Mutational analysis of a minibinder against an archaeal universal stress protein

An exposed β-strand edge poses a twofold chemical problem: its backbone needs hydrogen-bond partners, while its hydrophobic side chains need covering. On this archaeal universal stress protein, such a strand lay beside a helix bearing aromatic and basic residues, so a binder also had to accommodate charge. Mutations were introduced into a 77-residue minibinder, and each mutant was built from and compared with the best design so far, the current lead. All structures and effects on binding were computed rather than measured.

Target sequence: MYDTILLPTDGSEAAADAAVHAFSHARRYDATVHVLSVVELSSGLGLADRDSEKVEQLRAERAGAAEELVEGANDGTADVEITVEVGSPARVITDYAARIGADLAVMSTHARSGAGRFLFGSVTERVIQDSNTPVLAVQRE

Starting binder sequence: MTEEEEIERAERMIRHVLEVFRDDPRPFRHAARGGLELAVSVSPDTSDETIRKIEEIFERLMKELGVEGAKLLVKRN

Predicted starting complex, target first:
């Protein structure tokens, strides 16, 4: 039933609470956690820049950050796949969820700005709108 | 998919999420004011009555499992 869980991250600590939740789901249901880090390039660094040394350095940094996130959240019992993609975060996340047949996407969201103005960050809100995959939004402190 | 099948699918997802939260409250304790929000999709032609039933199931399961601080968003795709 829930054997495939998607955990998107931007390489920051913002995903830490979401990661704990994703691995709790995986342990309970023997699921694989797919950690997806998306490297977003500015408009000036479009598709022609995907293979540059700078992008490869960013990919390596994001893979390292994803590994650290997993070490902090996985107590060693869940299967993990780590993937780094380049592109627009919401589109990459939505497409990836469909490709792997994700049963649940666990995502961090921003704390409410201005006393609860938003429940979700812009990426999370777009994934909720664009994807048929259920989204568990974990609001960080 | 029939509306009954949508309700059953939503109920299973809600129960799975809430049971994990009940059994491992670490994210809940850490996010004391933030909480959790589960977004689930239904088909574009799903009735308002079916959506209300799913929302009622969510509230019932919250009470049954003793979970607080979770919210549900049901959206039409």
């Amino acid at each position: 039933m829930y054997d495939t869980i998607l955990l998107p991250t931007d390489g920051s600590e913002a995903a830490a609470d979401a990661a704990v939740h994703a691995f709790s789901h995986a342990r309970r249901y023997d699921a694989t956690v797919h950690v997806l880090s998306v490297v977003e390039l500015s408009s000036g660094l479009g598709l022609a820049d995907r293979d540059s040394e700078k992008v490869e350095q960013l990919r390596a940094e994001r893979a390292g950050a994803a590994e650290e996130l997993v070490e902090g959240a996985n107590d060693g019992t869940a299967d993990v796949e780590i993937t780094v993609e380049v592109g627009s975060p919401a589109r990459v996340i939505t497409d990836y969820a469909a490709r792997i047949g994700a049963d649940l996407a666990v995502m961090s969201t921003h704390a409410r700005s201005g006393a609860g103005r938003f429940l979700f960050g812009s990426v999370t809100e777009r994934v909720i709108q664009d994807s048929n995959t259920p989204v568990l939004a974990v609001q960080r402190e | 998919m029939t509306e009954e099948e949508e309700i059953e699918r939503a109920e299973r997802m809600i129960r799975h999420v809430l049971e994990v939260f009940r059994d491992d409250p670490r994210p809940f304790r850490h996010a004391a004011r933030g909480g959790l929000e589960l977004a689930v999709s239904v088909s574009p032609d799903t009735s308002d009555e079916t959506i209300r039933k799913i929302e009622e199931i969510f509230e019932r399961l919250m009470k049954e499992l003793g979970v607080e601080g979770a919210k549900l968003l049901v959206k039409r795709n």

In the starting model, the binder's first helix lay across target Tyr2 and the helix carrying Ser24 to Tyr29. The binder's first strand paired with the target backbone at Val135, Ala137 and Gln139, and its second strand reached target Ile128 and Gln129.

(1) Leu38Val shortened a first-strand residue that had packed against target Leu136. The mutant was predicted to be a much weaker binder, and the starting design remained the current lead. No reliable bound arrangement emerged. Leucine's reach and shape may have supported the interface or the binder's own fold in a way that β-branched valine could not.

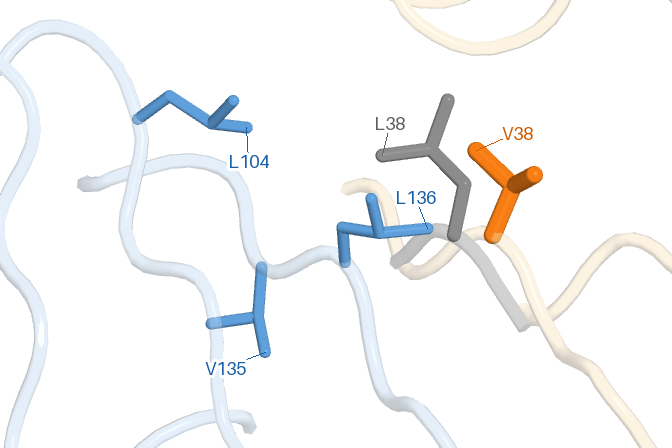
Leu38Val beside target Leu104, Val135 and Leu136, with the old side chain gray, the new one orange and target residues blue. In every panel, a dashed line is a polar contact in that particular model; the text counts only contacts that most of the models share.

(2) Asp23Trp removed a first-helix carboxylate that had formed a salt bridge with target Arg28. The mutation counted as a predicted gain for binding, and the mutant became the current lead. Tryptophan lay against target Arg27 and Arg28, plausibly because a broad aromatic ring suits arginine side chains. An unfavorable approach of binder Arg22 to target Arg28 also disappeared.

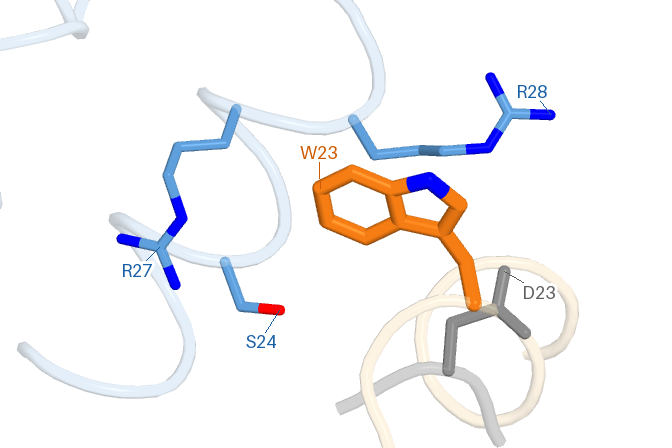
Asp23Trp with target Ser24, Arg27 and Arg28.

(3) Glu37Leu altered a first-strand residue that had rested on target Phe118 and paired with the backbone of target Ala137. Predicted affinity was conserved, and the mutation was not kept. Leucine maintained both interactions and also reached target Phe120, but the added hydrophobic contact apparently contributed little by itself.

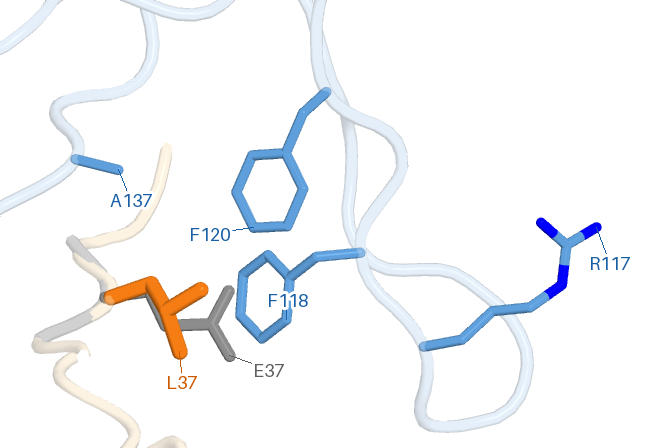
Glu37Leu with target Arg117, Phe118, Phe120 and Ala137.

(4) Glu37Leu was next combined with Met13Ile and Asp45Lys. In the binder, Glu37 had touched target Phe118 and Ala137, Met13 had covered target Tyr2 and Pro134, and the loop residue Asp45 had no stable partner. The combination improved the modelled grip, and all three mutations were carried forward. Leu37 again reached both target phenylalanines, Ile13 retained only target Pro134, and Lys45 stayed uninvolved. Since Glu37Leu alone had been neutral, the gain probably required another mutation, but the contacts did not reveal which.

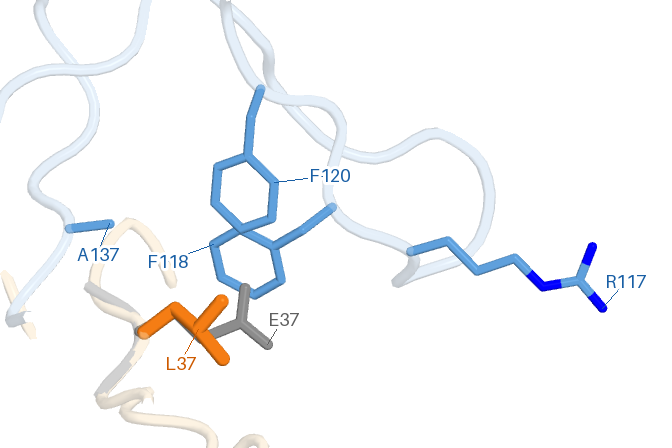
Glu37Leu, from the triple mutant, with target Arg117, Phe118, Phe120 and Ala137.

(5) Arg33Leu, Leu36Phe and Ser41Ile replaced, respectively, a salt bridge partner of target Glu141, a leucine set against target His21 and Val138, and a serine grazing target Ser131 and Asn132. This mutant was computed to bind more weakly and was set aside. Leu33 could not pair with the glutamate, Phe36 lay on target Leu136 instead, and Ile41 met target Asn132. Repacking at position 36 may have been costly, although no mutation was isolated.

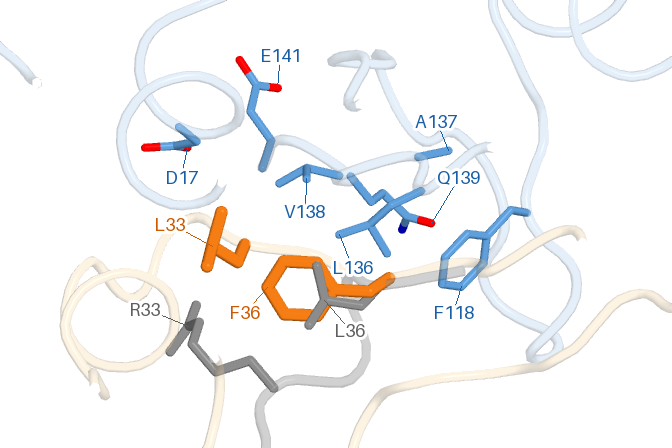
Leu36Phe and Arg33Leu with target Phe118, Leu136, Val138, Gln139 and Glu141.

(6) Arg9Glu, Phe21Trp and Leu36Arg were introduced together. Binder Arg9 had brushed target Asn132 and Pro134, Phe21 had contacted target His21, and Leu36 had contacted target His21 and Val138. The set amounted to a predicted loss and was discarded. Glu9 had no steady partner, Trp21 lay on target Leu136, and Arg36 kept only target His21. As in the previous mutant, contact between position 36 and target Val138 was lost, suggesting that leucine fitted this spot better.

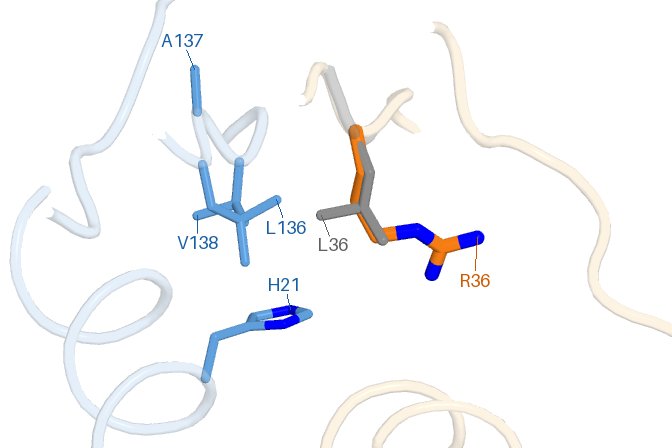
Leu36Arg with target His21, Leu136, Ala137 and Val138.

(7) Glu19Ser, Leu38Arg and Asn77Phe changed a salt bridge partner of target Arg28, a leucine now only skirting target Leu104, Val135 and Leu136, and a hydrogen-bond partner of target Asn132. Predicted affinity was severely compromised, and the current lead stood. The complex could not be modelled with confidence. A charge in the hydrophobic surroundings of position 38 was a plausible cause, given the sensitivity seen with valine, but the other mutations may have contributed.

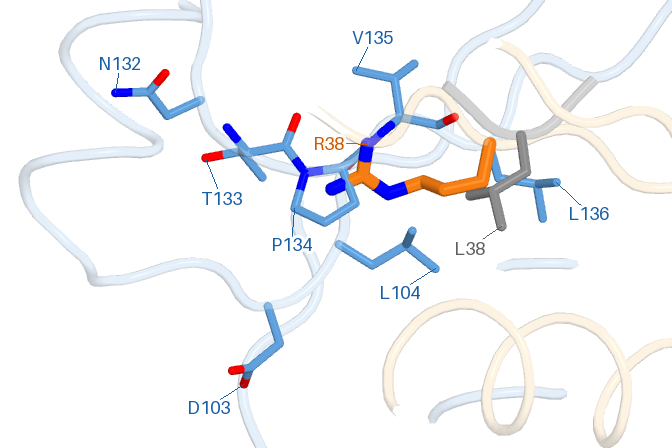
Leu38Arg, laid onto the earlier design's pose, with target Leu104 and Asn132 to Leu136.

(8) Glu19Arg, Leu73Lys and Asn77Tyr affected the same partners of target Arg28 and Asn132, along with a second-strand leucine at the margin of target Ile128. The mutations loosened the modelled grip and were dropped. Arg19 merely grazed target Tyr29, Lys73 packed on target Ile128, and Tyr77 touched target Asn132 without hydrogen bonding. The loss of the salt bridge and hydrogen bond offered a likely explanation.

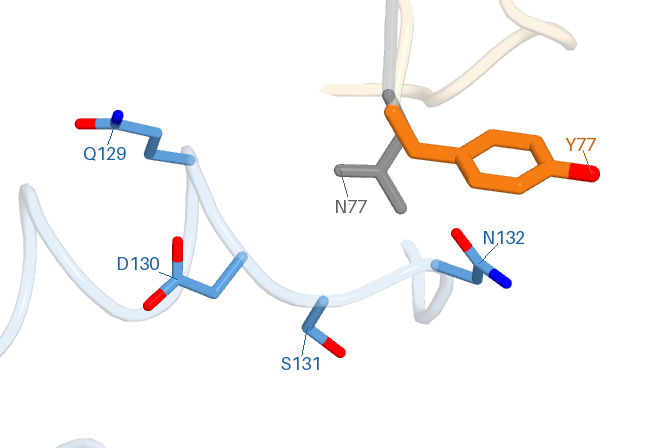
Asn77Tyr with target Gln129, Asp130, Ser131 and Asn132.

(9) His16Arg changed a first-helix residue that had packed against target Tyr2 and Tyr29, with a backbone hydrogen bond involving the latter. The mutant was predicted to be neither stronger nor weaker and was not adopted. Arginine reproduced these interactions, suggesting that either side chain could lie against the tyrosine rings.

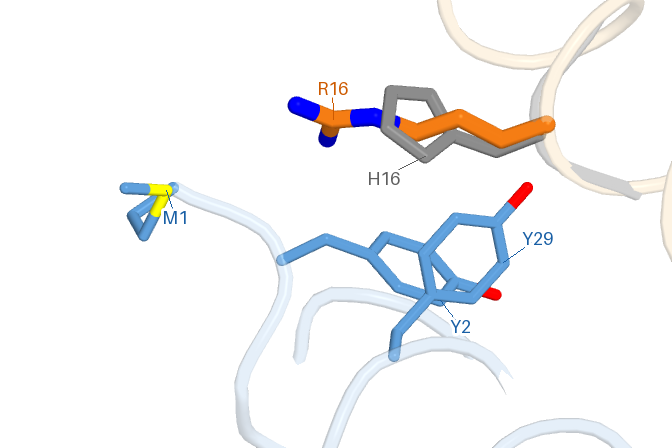
His16Arg with target Met1, Tyr2 and Tyr29.

(10) Ile13Asn, Arg15Leu and Ala39Val followed. Binder Ile13 had rested on target Pro134, Arg15 had brushed target Tyr29, and Ala39 had touched target Ile128 while pairing with the backbone of target Val135. The set was neutral for predicted binding and was not retained. Each replacement kept its predecessor's contacts, which implied some latitude in side chain at these positions.

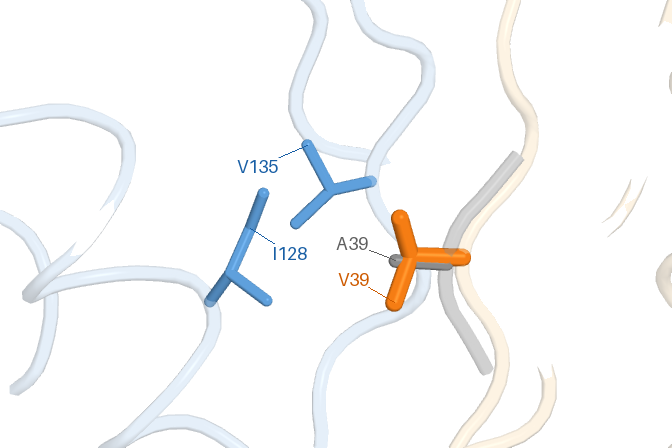
Ala39Val with target Ile128 and Val135.

(11) Glu19Tyr, Val20Tyr and Ser41Glu replaced the glutamate paired with target Arg28, a valine nestled among target Ser24, His25, Arg28 and Tyr29, and the serine near target Ser131 and Asn132. Computed affinity fell sharply, and the mutant was rejected. Tyr19 lost the salt bridge, Tyr20 hydrogen-bonded to target His21 but left target Arg28, and Glu41 touched target Asn132. Binder Trp23 also lost target Arg27, so the added bulk may have disturbed the fit between the helices.

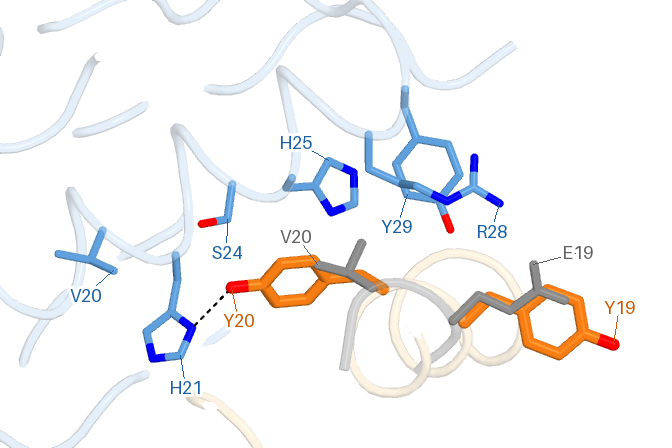
Val20Tyr and Glu19Tyr with target Val20, His21, Ser24, His25, Arg28 and Tyr29.

(12) Val20Thr, Arg33Lys and Leu37Ala altered that same valine, the arginine paired with target Glu141, and the leucine over target Phe118 and Phe120. The modelled grip was essentially unchanged, as was the current lead. Thr20 kept its neighbors except target Tyr29, Lys33 lost the salt bridge, and Ala37 preserved both ring contacts and the backbone pairing. Threonine's valine-like shape probably explained its tolerance.

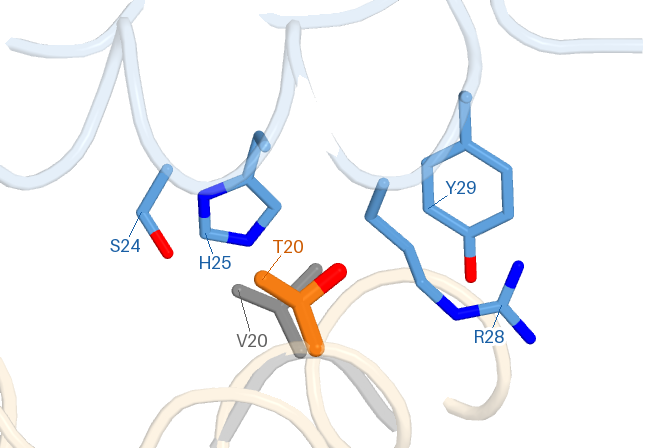
Val20Thr with target Ser24, His25, Arg28 and Tyr29.

(13) Val17Ile, Leu37Lys and Lys75Phe came next. Binder Val17 had touched target Leu104, Leu37 had covered the two target phenylalanines, and Lys75 had hydrogen-bonded to the target backbone at Ile128, Gln129 and Ser131. The mutant was predicted to be the weaker binder and was not kept. Ile17 added target His25 and Lys37 kept the existing contacts, whereas Phe75 only packed on target Ile128. Removing the amine that had bonded to those backbone carbonyls was a plausible cause.

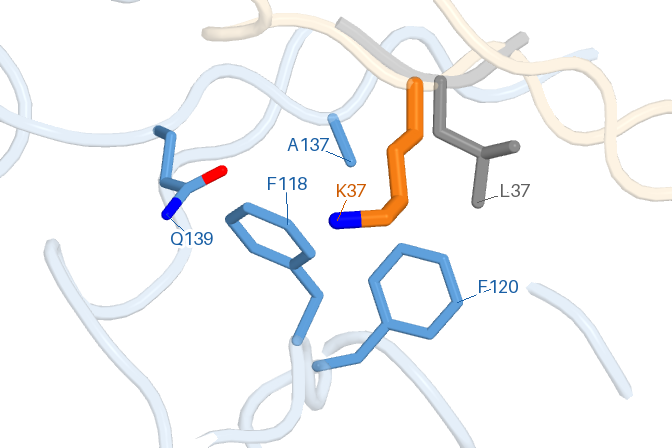
Leu37Lys with target Phe118, Phe120, Ala137 and Gln139.

(14) His16Arg was combined with Trp23Asp and Phe28Arg. Binder His16 had lain against target Tyr2 and Tyr29, Trp23 against target Arg27 and Arg28, and Phe28 had no steady target contact. The set proved a predicted gain and became the current lead. Arg16 kept the tyrosine contacts, Asp23 restored its salt bridge with target Arg28, and the binder's new Arg28 found no partner. Binder Glu19 also regained a hydrogen bond to target Tyr29. Because His16Arg alone had been neutral and Trp23Asp reversed an earlier gain, Phe28Arg or the combination may have mattered, but the contacts did not settle this.

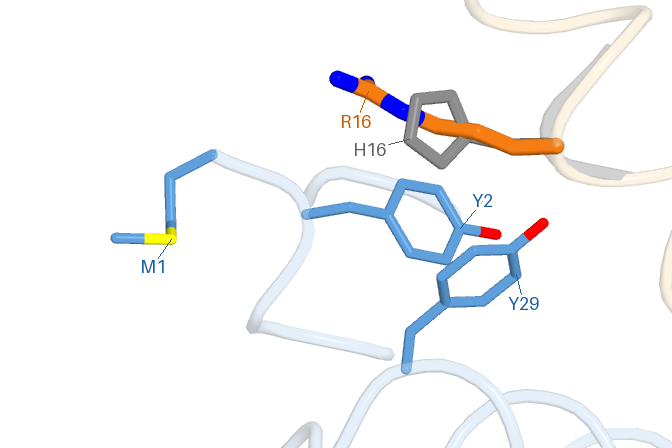
His16Arg, from the triple mutant, with target Met1, Tyr2 and Tyr29.

(15) Ser41His enlarged a residue that had hydrogen-bonded to the backbone of target Ser131. Predicted affinity was maintained, and serine was kept. Histidine added bonds to the target backbone at Ile128 and Asn132, while binder Lys75 lost its bond to target Ile128, so the changes may have cancelled.

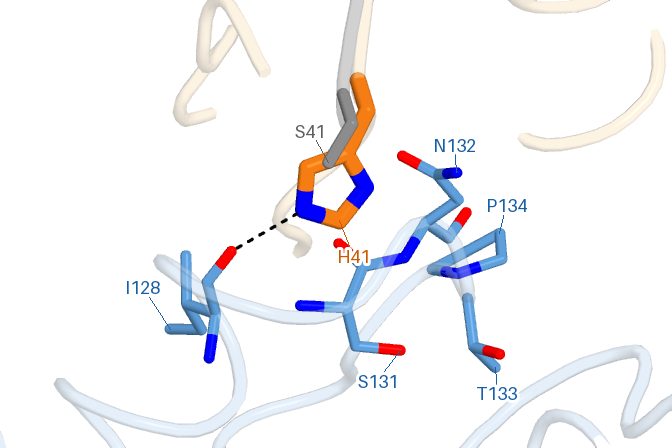
Ser41His with target Ile128 and Ser131 to Pro134.

(16) Lys71Leu removed a second-strand hydrogen bond to the backbone of target Gly116. It left the modelled grip much as before and was not adopted. Leucine settled against target Phe118, apparently exchanging a polar contact for a hydrophobic one of similar value.

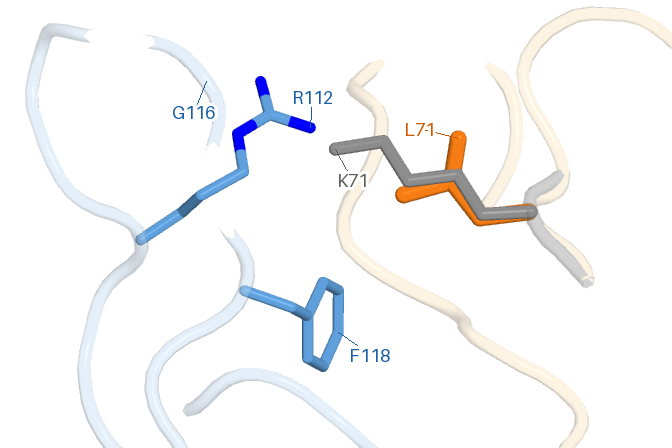
Lys71Leu with target Arg112, Gly116 and Phe118.

(17) Arg26Leu, Lys71Pro and Leu73Glu replaced an arginine resting on target Val20, the lysine bonded to target Gly116, and a leucine skirting target Phe120 and Ile128. Weaker binding was predicted, and the current lead stood. Leu26 kept its contact, Pro71 had none, and Glu73 only brushed target Phe120. Proline and a charge near hydrophobic residues may have unsettled the second strand, consistent with binder Lys75 losing its bond to target Ile128.

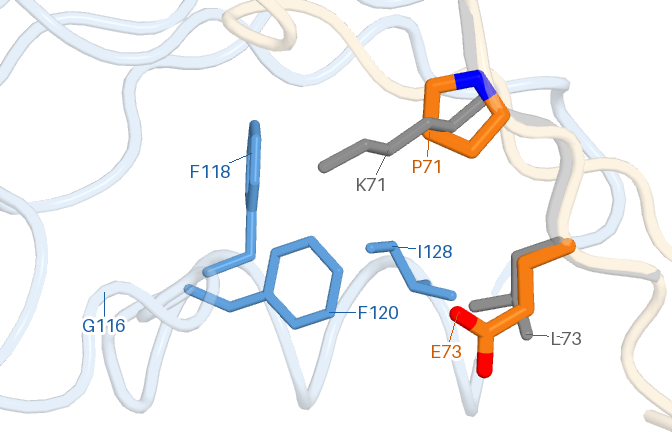
Lys71Pro and Leu73Glu with target Gly116, Phe118, Phe120 and Ile128.

(18) Asp23Gln, Leu37Ile and Leu38Ile changed the aspartate paired with target Arg28, the leucine over the target phenylalanines, and the leucine bordering target Leu104 and Pro134 to Leu136. The set was a predicted loss and was discarded. Gln23 offered a hydrogen bond in place of the salt bridge, and binder Glu19 also lost its bridge to target Arg28. Ile37 kept its contacts, while Ile38 grazed only target Val135 and Leu136. Weaker charge pairing or β-branching at position 38 could have been responsible.

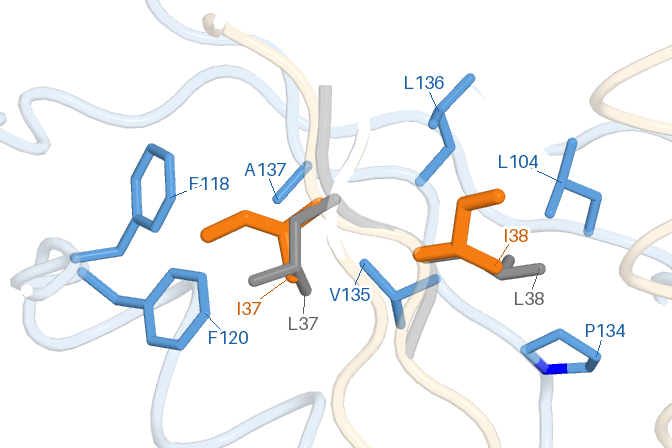
Leu37Ile and Leu38Ile with target Leu104, Phe118, Phe120 and Pro134 to Ala137.

(19) Arg33Lys, on its own, altered the second-helix partner in the salt bridge with target Glu141. Predicted affinity was conserved, and arginine was retained. Lysine only brushed the glutamate, which gained a hydrogen bond from binder His30, so the bridge appeared dispensable.

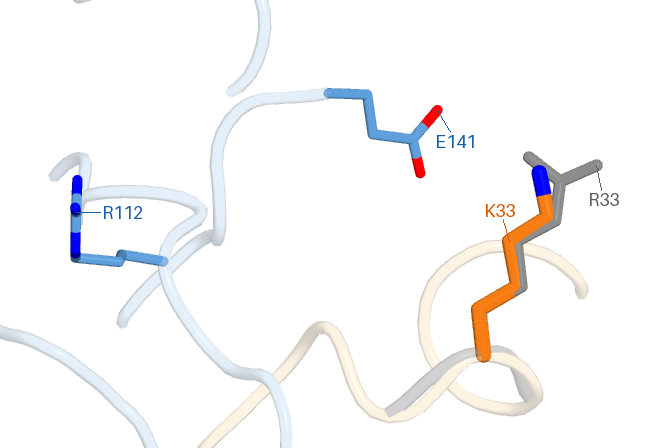
Arg33Lys with target Arg112 and Glu141.

The best design overall was mutant 14, which carried Met13Ile, His16Arg, Phe28Arg, Glu37Leu and Asp45Lys relative to the start. Its interface was modelled with confidence, and it was predicted to bind far better than the starting design.

Final binder sequence: MTEEEEIERAERIIRRVLEVFRDDPRPRRHAARGGLLLAVSVSPKTSDETIRKIEEIFERLMKELGVEGAKLLVKRN

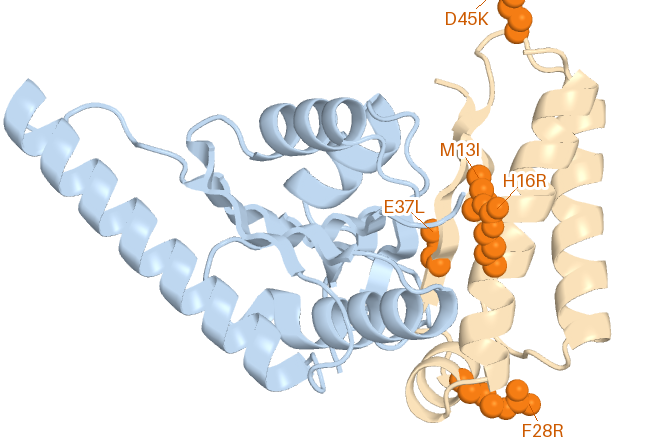
The final complex, with the target pale blue, the binder pale orange and side chains that differ from the start as orange spheres.

Taken together, the predictions favored a binder whose residues 35, 37 and 39 paired with the target backbone at Gln139, Ala137 and Val135. Side chains at binder positions 37 and 39 could vary, whereas leucine was preferred at 38 and probably at 36. On the binder's first helix, the models favored a compact residue at 20, glutamate at 19 facing target Arg28, histidine or arginine at 16 against the target tyrosines, and aspartate or tryptophan at 23, depending on the surrounding sequence. Binder Lys75 and Asn77 supplied hydrogen bonds along target Ile128 to Asn132, while positions 33, 41 and 71 allowed some substitution.

The clearest change to avoid was shortening binder Leu38 to valine. On the less certain evidence of combined mutations, the predictions also disfavored other replacements at 38, bulk at 20 or 36, loss of the acid at 19, proline or new charges in the second strand, and aromatic residues at 75 or 77.